The target is a DUF3224 domain-containing protein from Alteromonas.

Target sequence: MKKIVGEFDVELNPVEPTFMADDDNTVNRMTISKTYKGELSASGKGEMLSVVTPVQGSAGYVAMEIIKGSVEGKTGAFVVQHSGIMGPSGEALNIPIIPNSGSGELSGIVGSMQIKVNNGKHYYELEYGLQEPD

Starting minibinder sequence: MEEMSLFYYLLYLVAKNHDVPFDFDEDGVDPDDAAQLIFLNYMAIYMAKKGKKSGKYYARQLEKEKERARRRKEEREQ

Here is the predicted structure of the unmutated complex.
């Protein structure tokens, strides 16, 4: 498994949620558009669905994101799934690569991503490998 | 000065740099609460401007969150 790091830009655009209840939880739905820079040089497109609870700092989200471009010079696409839970004791965020979602030179890609924000800048860390196809 | 959590920072990004009215005193408010309020305010205006039913939904959620944030601030300042 290799590990690469870099920056990305992100734009989130709201869309009308397809479900919402008049309770104290708030449903949000957004499209995702990302530009990854560095050894992951790619665009990301996806959607995010989230709920914010009435308890301070308590929320959760899921997302699906298609990433298309190059990874260390290999060109193709792959898909990641986001799962995030936020609460008083901190955050749990998981962004695995969906197995068998790779295409082109990225066929067989496996791994996961981490993201961080520091001083308004977004950073990714992609840990990945290429599995031989059967 | 306090950093928002990653998720609340994403909500803030949706709303930032939009010239919309926001009538709430953010002084002493937790950064995550402030981000949520700014986001809900923007969403209420944005969805209403688009003619979407969710405009009223976000307006209701905004008023609920304003009251919760105000209460939390008052409890800290007693």

All structures and binding outcomes here are computational predictions, not measurements.

Round 1 combined K52Y, Y58F and Q61S. Binder Lys52 had rested against target Glu16, Tyr58 had hydrogen-bonded to the target's Val27 backbone and Asn28, and Gln61 to target Asp23, Asn25 and Thr26. The combination was predicted to be deleterious, and the starting design was retained. Tyr52 still met Glu16, but Phe58 only lay against target Pro17 and Thr26, and Ser61 bonded to Thr26 alone. The lost hydrogen bonds may explain the decline.

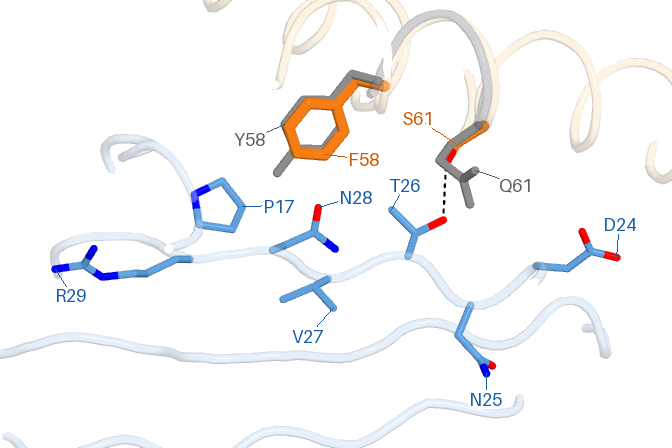
Y58F and Q61S near target Thr26, Val27 and Asn28, with old side chains in gray, new ones in orange and target residues in blue. Here and below, any dashes link polar atoms that lie close in one sampled model; the text goes by what most predictions agree on, which may be fewer bonds.

Round 2 tested K53N, R60K and Q61H. Binder Lys53 had grazed target Glu16, Arg60 had formed a salt bridge with target Asp22, and Gln61 had bonded to the nearby target backbone. These edits were expected to reduce affinity and were dropped. Lys60 had no stable contact, and His61 kept the Thr26 bond but not the backbone bonds. Either loss could have contributed.

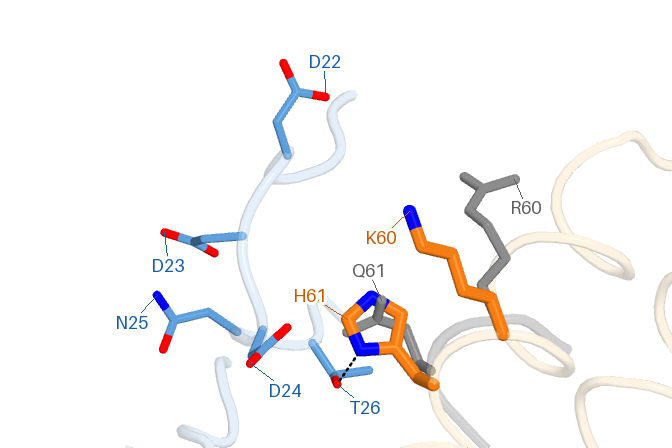
Q61H and R60K beside target Asp22 through Thr26.

In round 3, D30E and Y42N changed binder residues that had brushed target Gln56 and Pro14, respectively, while R68E replaced an arginine lying against target Pro54. The set was predicted to be strongly deleterious and was discarded. No reliable binding pose emerged. Repulsion between Glu68 and target Asp24 was one possible cause, but no edit was isolated.

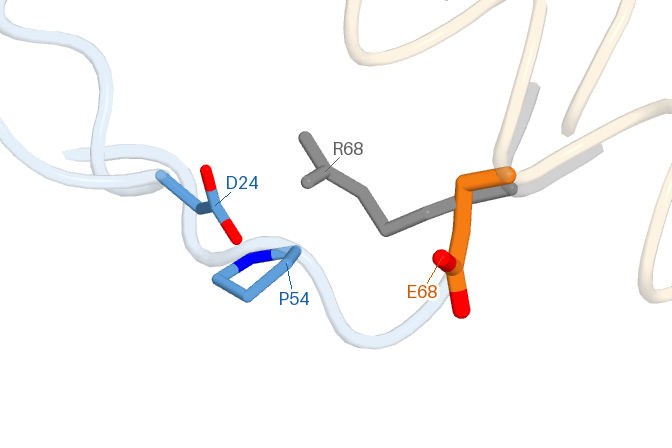
R68E with target Asp24 and Pro54.

Round 4 applied K52R to the binder loop lysine adjoining target Glu16. The edit was predicted to be neutral and was not kept. Arg52 made the same contact, as might be expected of another long, positive side chain.

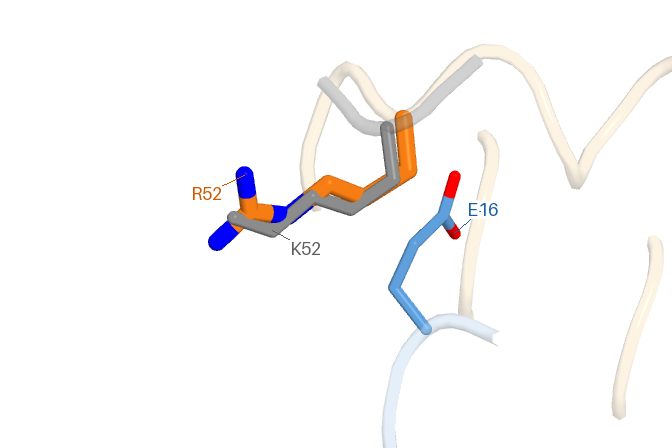
K52R beside target Glu16.

Round 5 introduced R72L in the binder's third helix, where Arg72 had hydrogen-bonded to the backbone of target Pro54 and leaned on target Gln56. A large reduction in affinity was expected, and the edit was rejected. The complex could not be modelled with confidence. Leucine's side chain cannot donate a hydrogen bond, suggesting that arginine helped anchor the helix to this target loop.

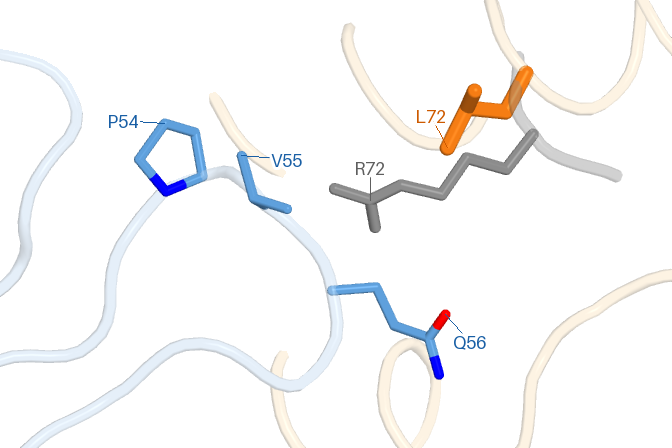
R72L near target Pro54, Val55 and Gln56.

Round 6 made K53R, at a binder lysine only marginally touching target Glu16. Affinity was expected to stay about the same, so the starting design remained the best so far. Arg53 formed a salt bridge with Glu16, but such pairs may add little when exposed to water.

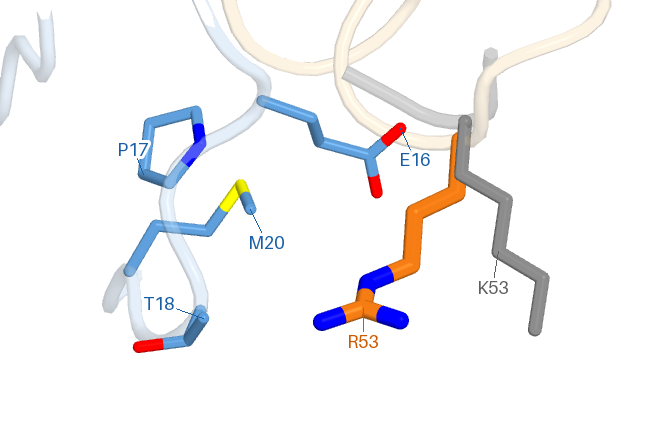
K53R near target Glu16 and Pro17.

Round 7 placed L13E in the binder's first helix, where Leu13 had lightly touched target Val10 and His122. The edit was predicted to be beneficial, and this variant became the best design so far. Glu13 lay against His122 and hydrogen-bonded to it. The gain probably came from replacing an underused hydrophobic group with a polar partner for the histidine.

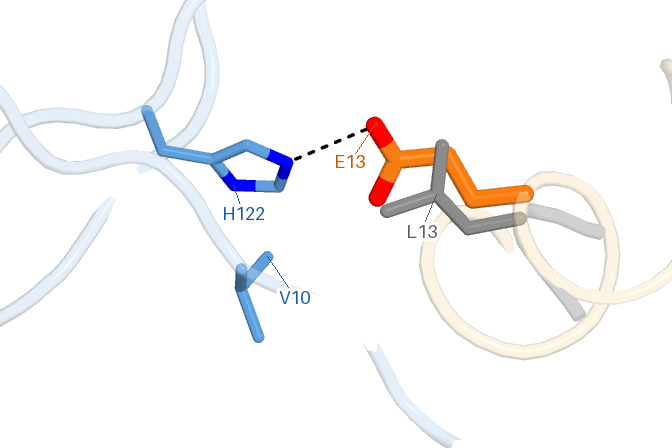
L13E with target Val10 and His122.

Round 8 joined M43P, Y46Q and K64M. Binder Met43 and Tyr46 had both contacted target Pro14, and Lys64 had paired with target Asp24. Together the edits were predicted to be highly deleterious, and none was adopted. No dependable pose was found. Proline could have distorted the second helix, although the loss of an aromatic ring or a charge might also have mattered.

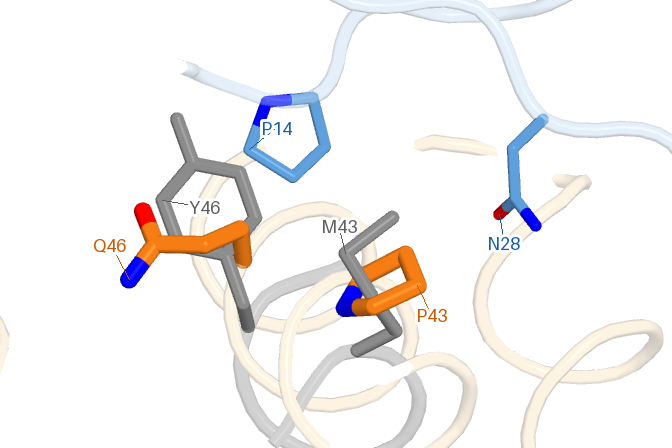
M43P and Y46Q near target Pro14 and Asn28.

Round 9 comprised D30H, Y57D and Y58N. Binder Asp30 had rested on target Gln56, while both tyrosines had covered target Thr26 and bonded to the Val27 backbone. The edits were expected to reduce affinity sharply and were set aside. The binder's placement became uncertain, plausibly because short polar residues could replace neither the tyrosines' surface nor their reach, though D30H may have shared responsibility.

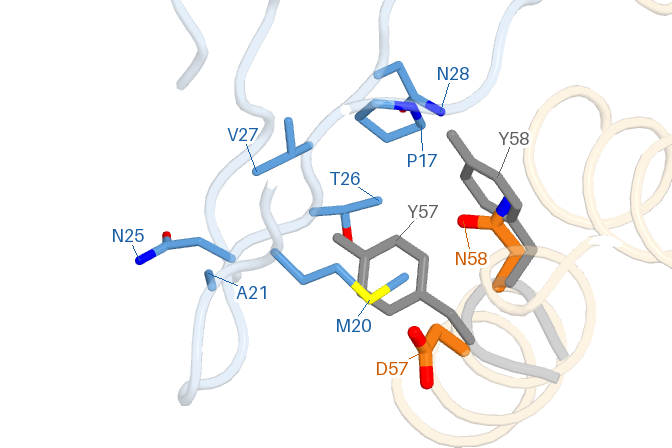
Y57D and Y58N near target Met20, Thr26, Val27 and Asn28.

In round 10, Q61R replaced the binder glutamine that bonded to the target's Asn25 backbone and Thr26. The prediction was deleterious, leaving the best design so far unchanged. Arg61 bonded to the backbone of target Ala21, Asp23 and Asn25 but left Thr26, and binder Arg60 lost its salt bridge to target Asp22. The new bonds apparently did not make up for glutamine's fit.

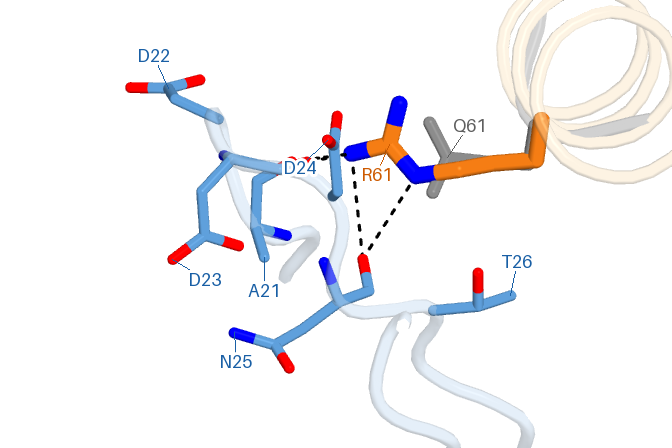
Q61R beside target Ala21 through Thr26.

Round 11 tested E13G at the binder glutamate bonded to target His122. It was expected to reduce affinity greatly, so Glu13 stayed. Gly13 made no persistent target contact. Besides removing the hydrogen bond, glycine may have destabilized the first helix.

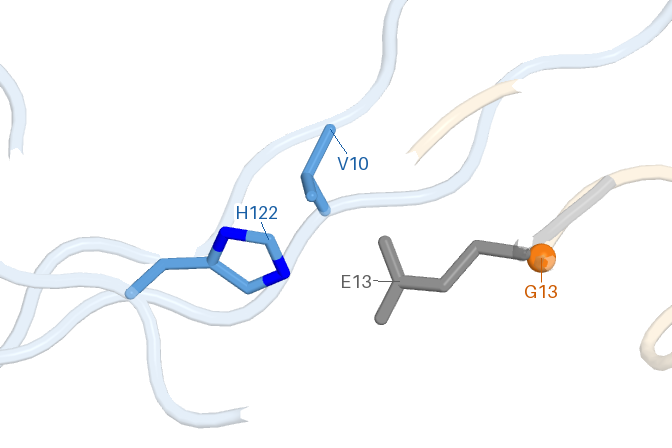
E13G with target Val10 and His122.

Round 12 brought together F7H, Q36G and R68I. Binder Phe7 had occupied a largely hydrophobic patch of target Met48, Ser50, Val52, Ala59, Tyr61 and Met86. Binder Gln36 had touched target Val52, and Arg68 target Pro54. The edits were predicted to be markedly deleterious and were not retained. His7 contacted only Val52, Gly36 had no stable contact, and Ile68 scarcely reached Pro54. A smaller, polar ring probably suited the patch poorly, but its effect was not separated from the others.

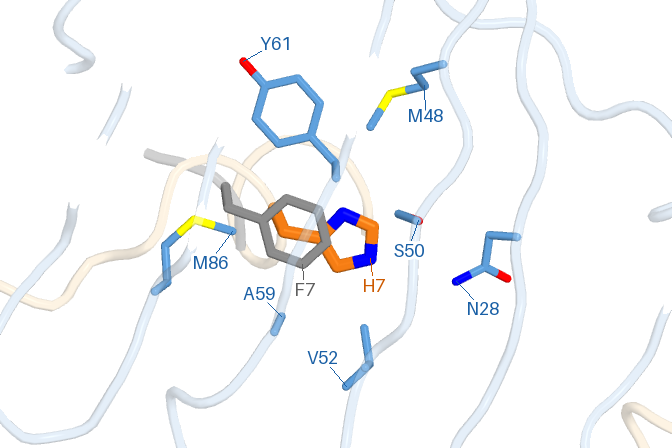
F7H near target Met48, Val52, Tyr61 and Met86.

Round 13 tried M43W, M47V and Y58W. Both binder methionines had lain against target Pro14, and Tyr58 had bonded to target Val27 and Asn28. Affinity was expected to fall steeply, and the edits were abandoned. No credible pose was obtained. The tryptophans may have crowded the interface, and Trp58 lacked tyrosine's hydroxyl, but the cause remained unresolved.

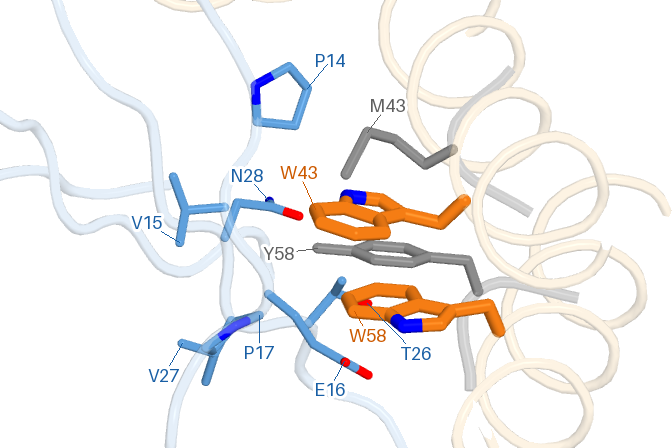
Y58W and M43W near target Pro14, Thr26 and Asn28.

Round 14 applied Q61T to the binder glutamine linking target Asn25 and Thr26. The edit was predicted to be deleterious and was not carried forward. Thr61 touched Thr26 but made neither hydrogen bond, and the salt bridge from binder Arg60 disappeared. Threonine was probably too short to bridge the site.

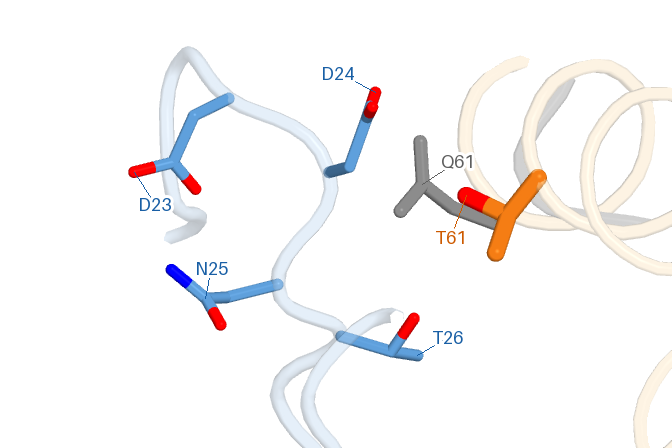
Q61T beside target Asp23 through Thr26.

In round 15, L11F enlarged a binder leucine in faint contact with target Asn28, Met30 and Val52. It was predicted to be severely deleterious, so leucine was kept. Phe11 pressed against target Met30 and Val52, but binder Phe7 lost target Met48 and binder Glu13 lost target His122. The added bulk may have shifted the first helix away from more valuable contacts.

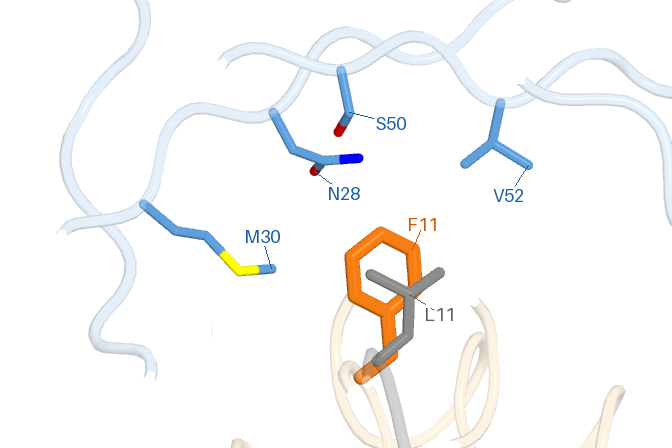
L11F with target Asn28, Met30 and Val52.

Round 16 made L6M, where binder Leu6 had nestled against target Ile115 and Val117. A neutral effect was predicted, and the best design so far stood. Met6 preserved both contacts and reached target Lys116, although binder Glu13 and Arg60 lost some contact. The site appeared to accept either hydrophobic side chain.

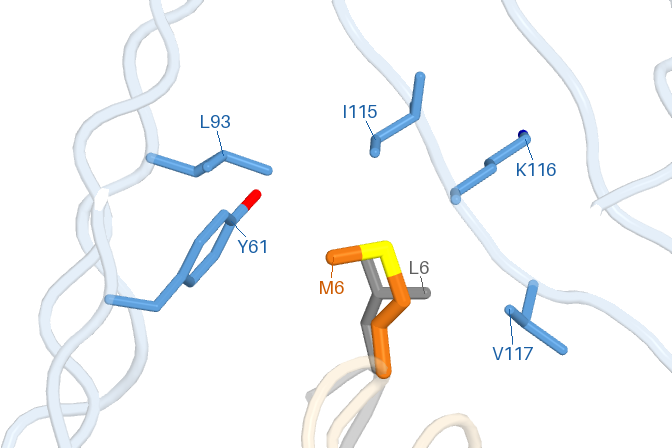
L6M near target Ile115, Lys116 and Val117.

Round 17 introduced D30M at the binder loop aspartate adjoining target Gln56. The edit was expected to reduce affinity substantially and was discarded. The methionine had no lasting target contact, and binder Glu13 detached from target His122. The lost Gln56 contact hardly explained so large an effect; aspartate may have helped shape the binder's loop.

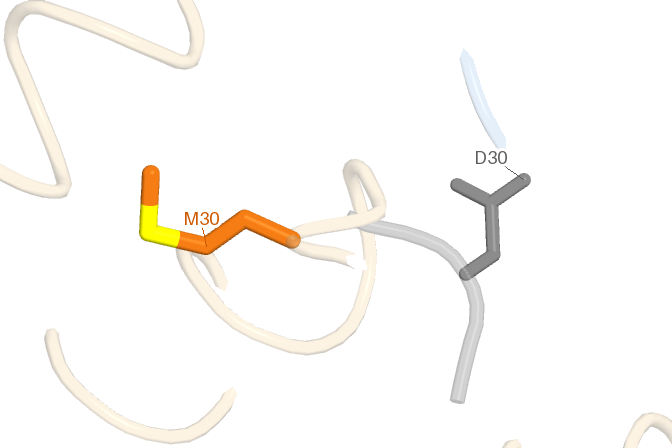
D30M, with the old binder laid onto the new pose and no target residue close enough to be drawn.

Round 18 combined Y8F, K52S and S54A. Binder Tyr8 had lain against target Val52 and Gly57, Lys52 had touched target Glu16, and Ser54 had bonded to Glu16 and contacted target Met20. The combination was expected to enhance affinity, and all three edits were kept. Phe8 additionally reached target Ala59, and Ser52 hydrogen-bonded to Glu16, while Ala54 only skimmed the target. Closer nonpolar packing or the relocated hydrogen bond may have helped, but no single edit could be credited.

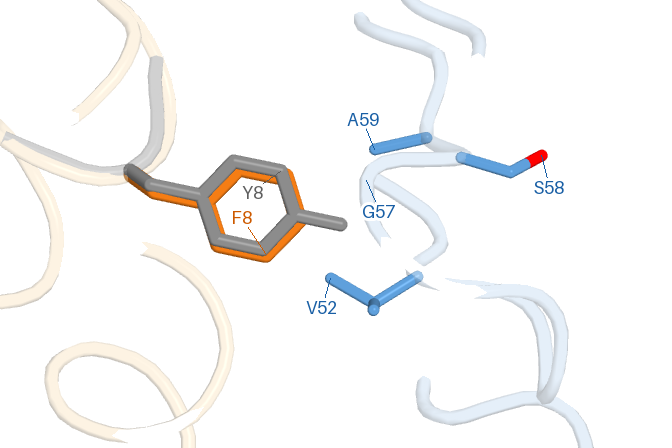
Y8F with target Val52, Gly57 and Ala59.

The best design overall carried Y8F, L13E, K52S and S54A. It had a confidently modelled interface and was expected to have much higher affinity than the starting design.

Final sequence: MEEMSLFFYLLYEVAKNHDVPFDFDEDGVDPDDAAQLIFLNYMAIYMAKKGSKAGKYYARQLEKEKERARRRKEEREQ

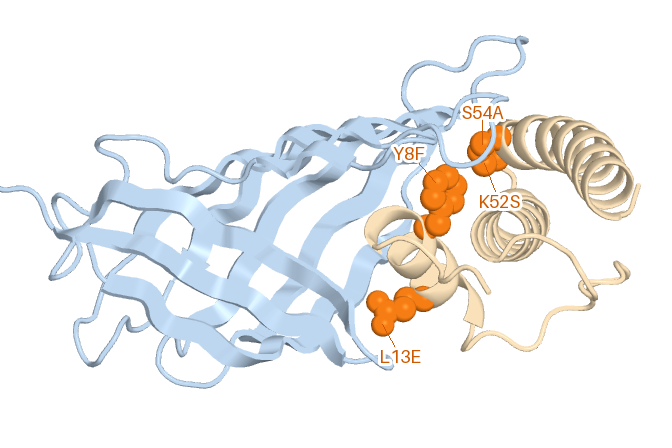
The final complex, with the target in pale blue, the binder in pale orange and side chains that differ from the start as orange spheres.

For this target, the predictions favored a hydrophobic first helix supported by well-placed polar contacts. In that helix, binder position 6 accepted leucine or methionine against target Ile115 and Val117, phenylalanines at 7 and 8 covered the patch around target Val52, and glutamate at 13 paired with target His122. In the second helix, binder Met43, Tyr46 and Met47 supplied nonpolar surface for target Pro14, though they were changed only in groups. The third helix favored tyrosines at 57 and 58, also tested only in combinations, to bond to the backbone of target Val27, along with glutamine at 61 for target Asn25 and Thr26, and arginine at 72 for the backbone of target Pro54.

The predictions argued against extra bulk at binder position 11, glycine at 13, methionine in place of Asp30, leucine at 72, and a longer or shorter substitute for Gln61. Swapping lysine for arginine near target Glu16 offered no predicted gain, and new contacts tended not to help when established ones were lost.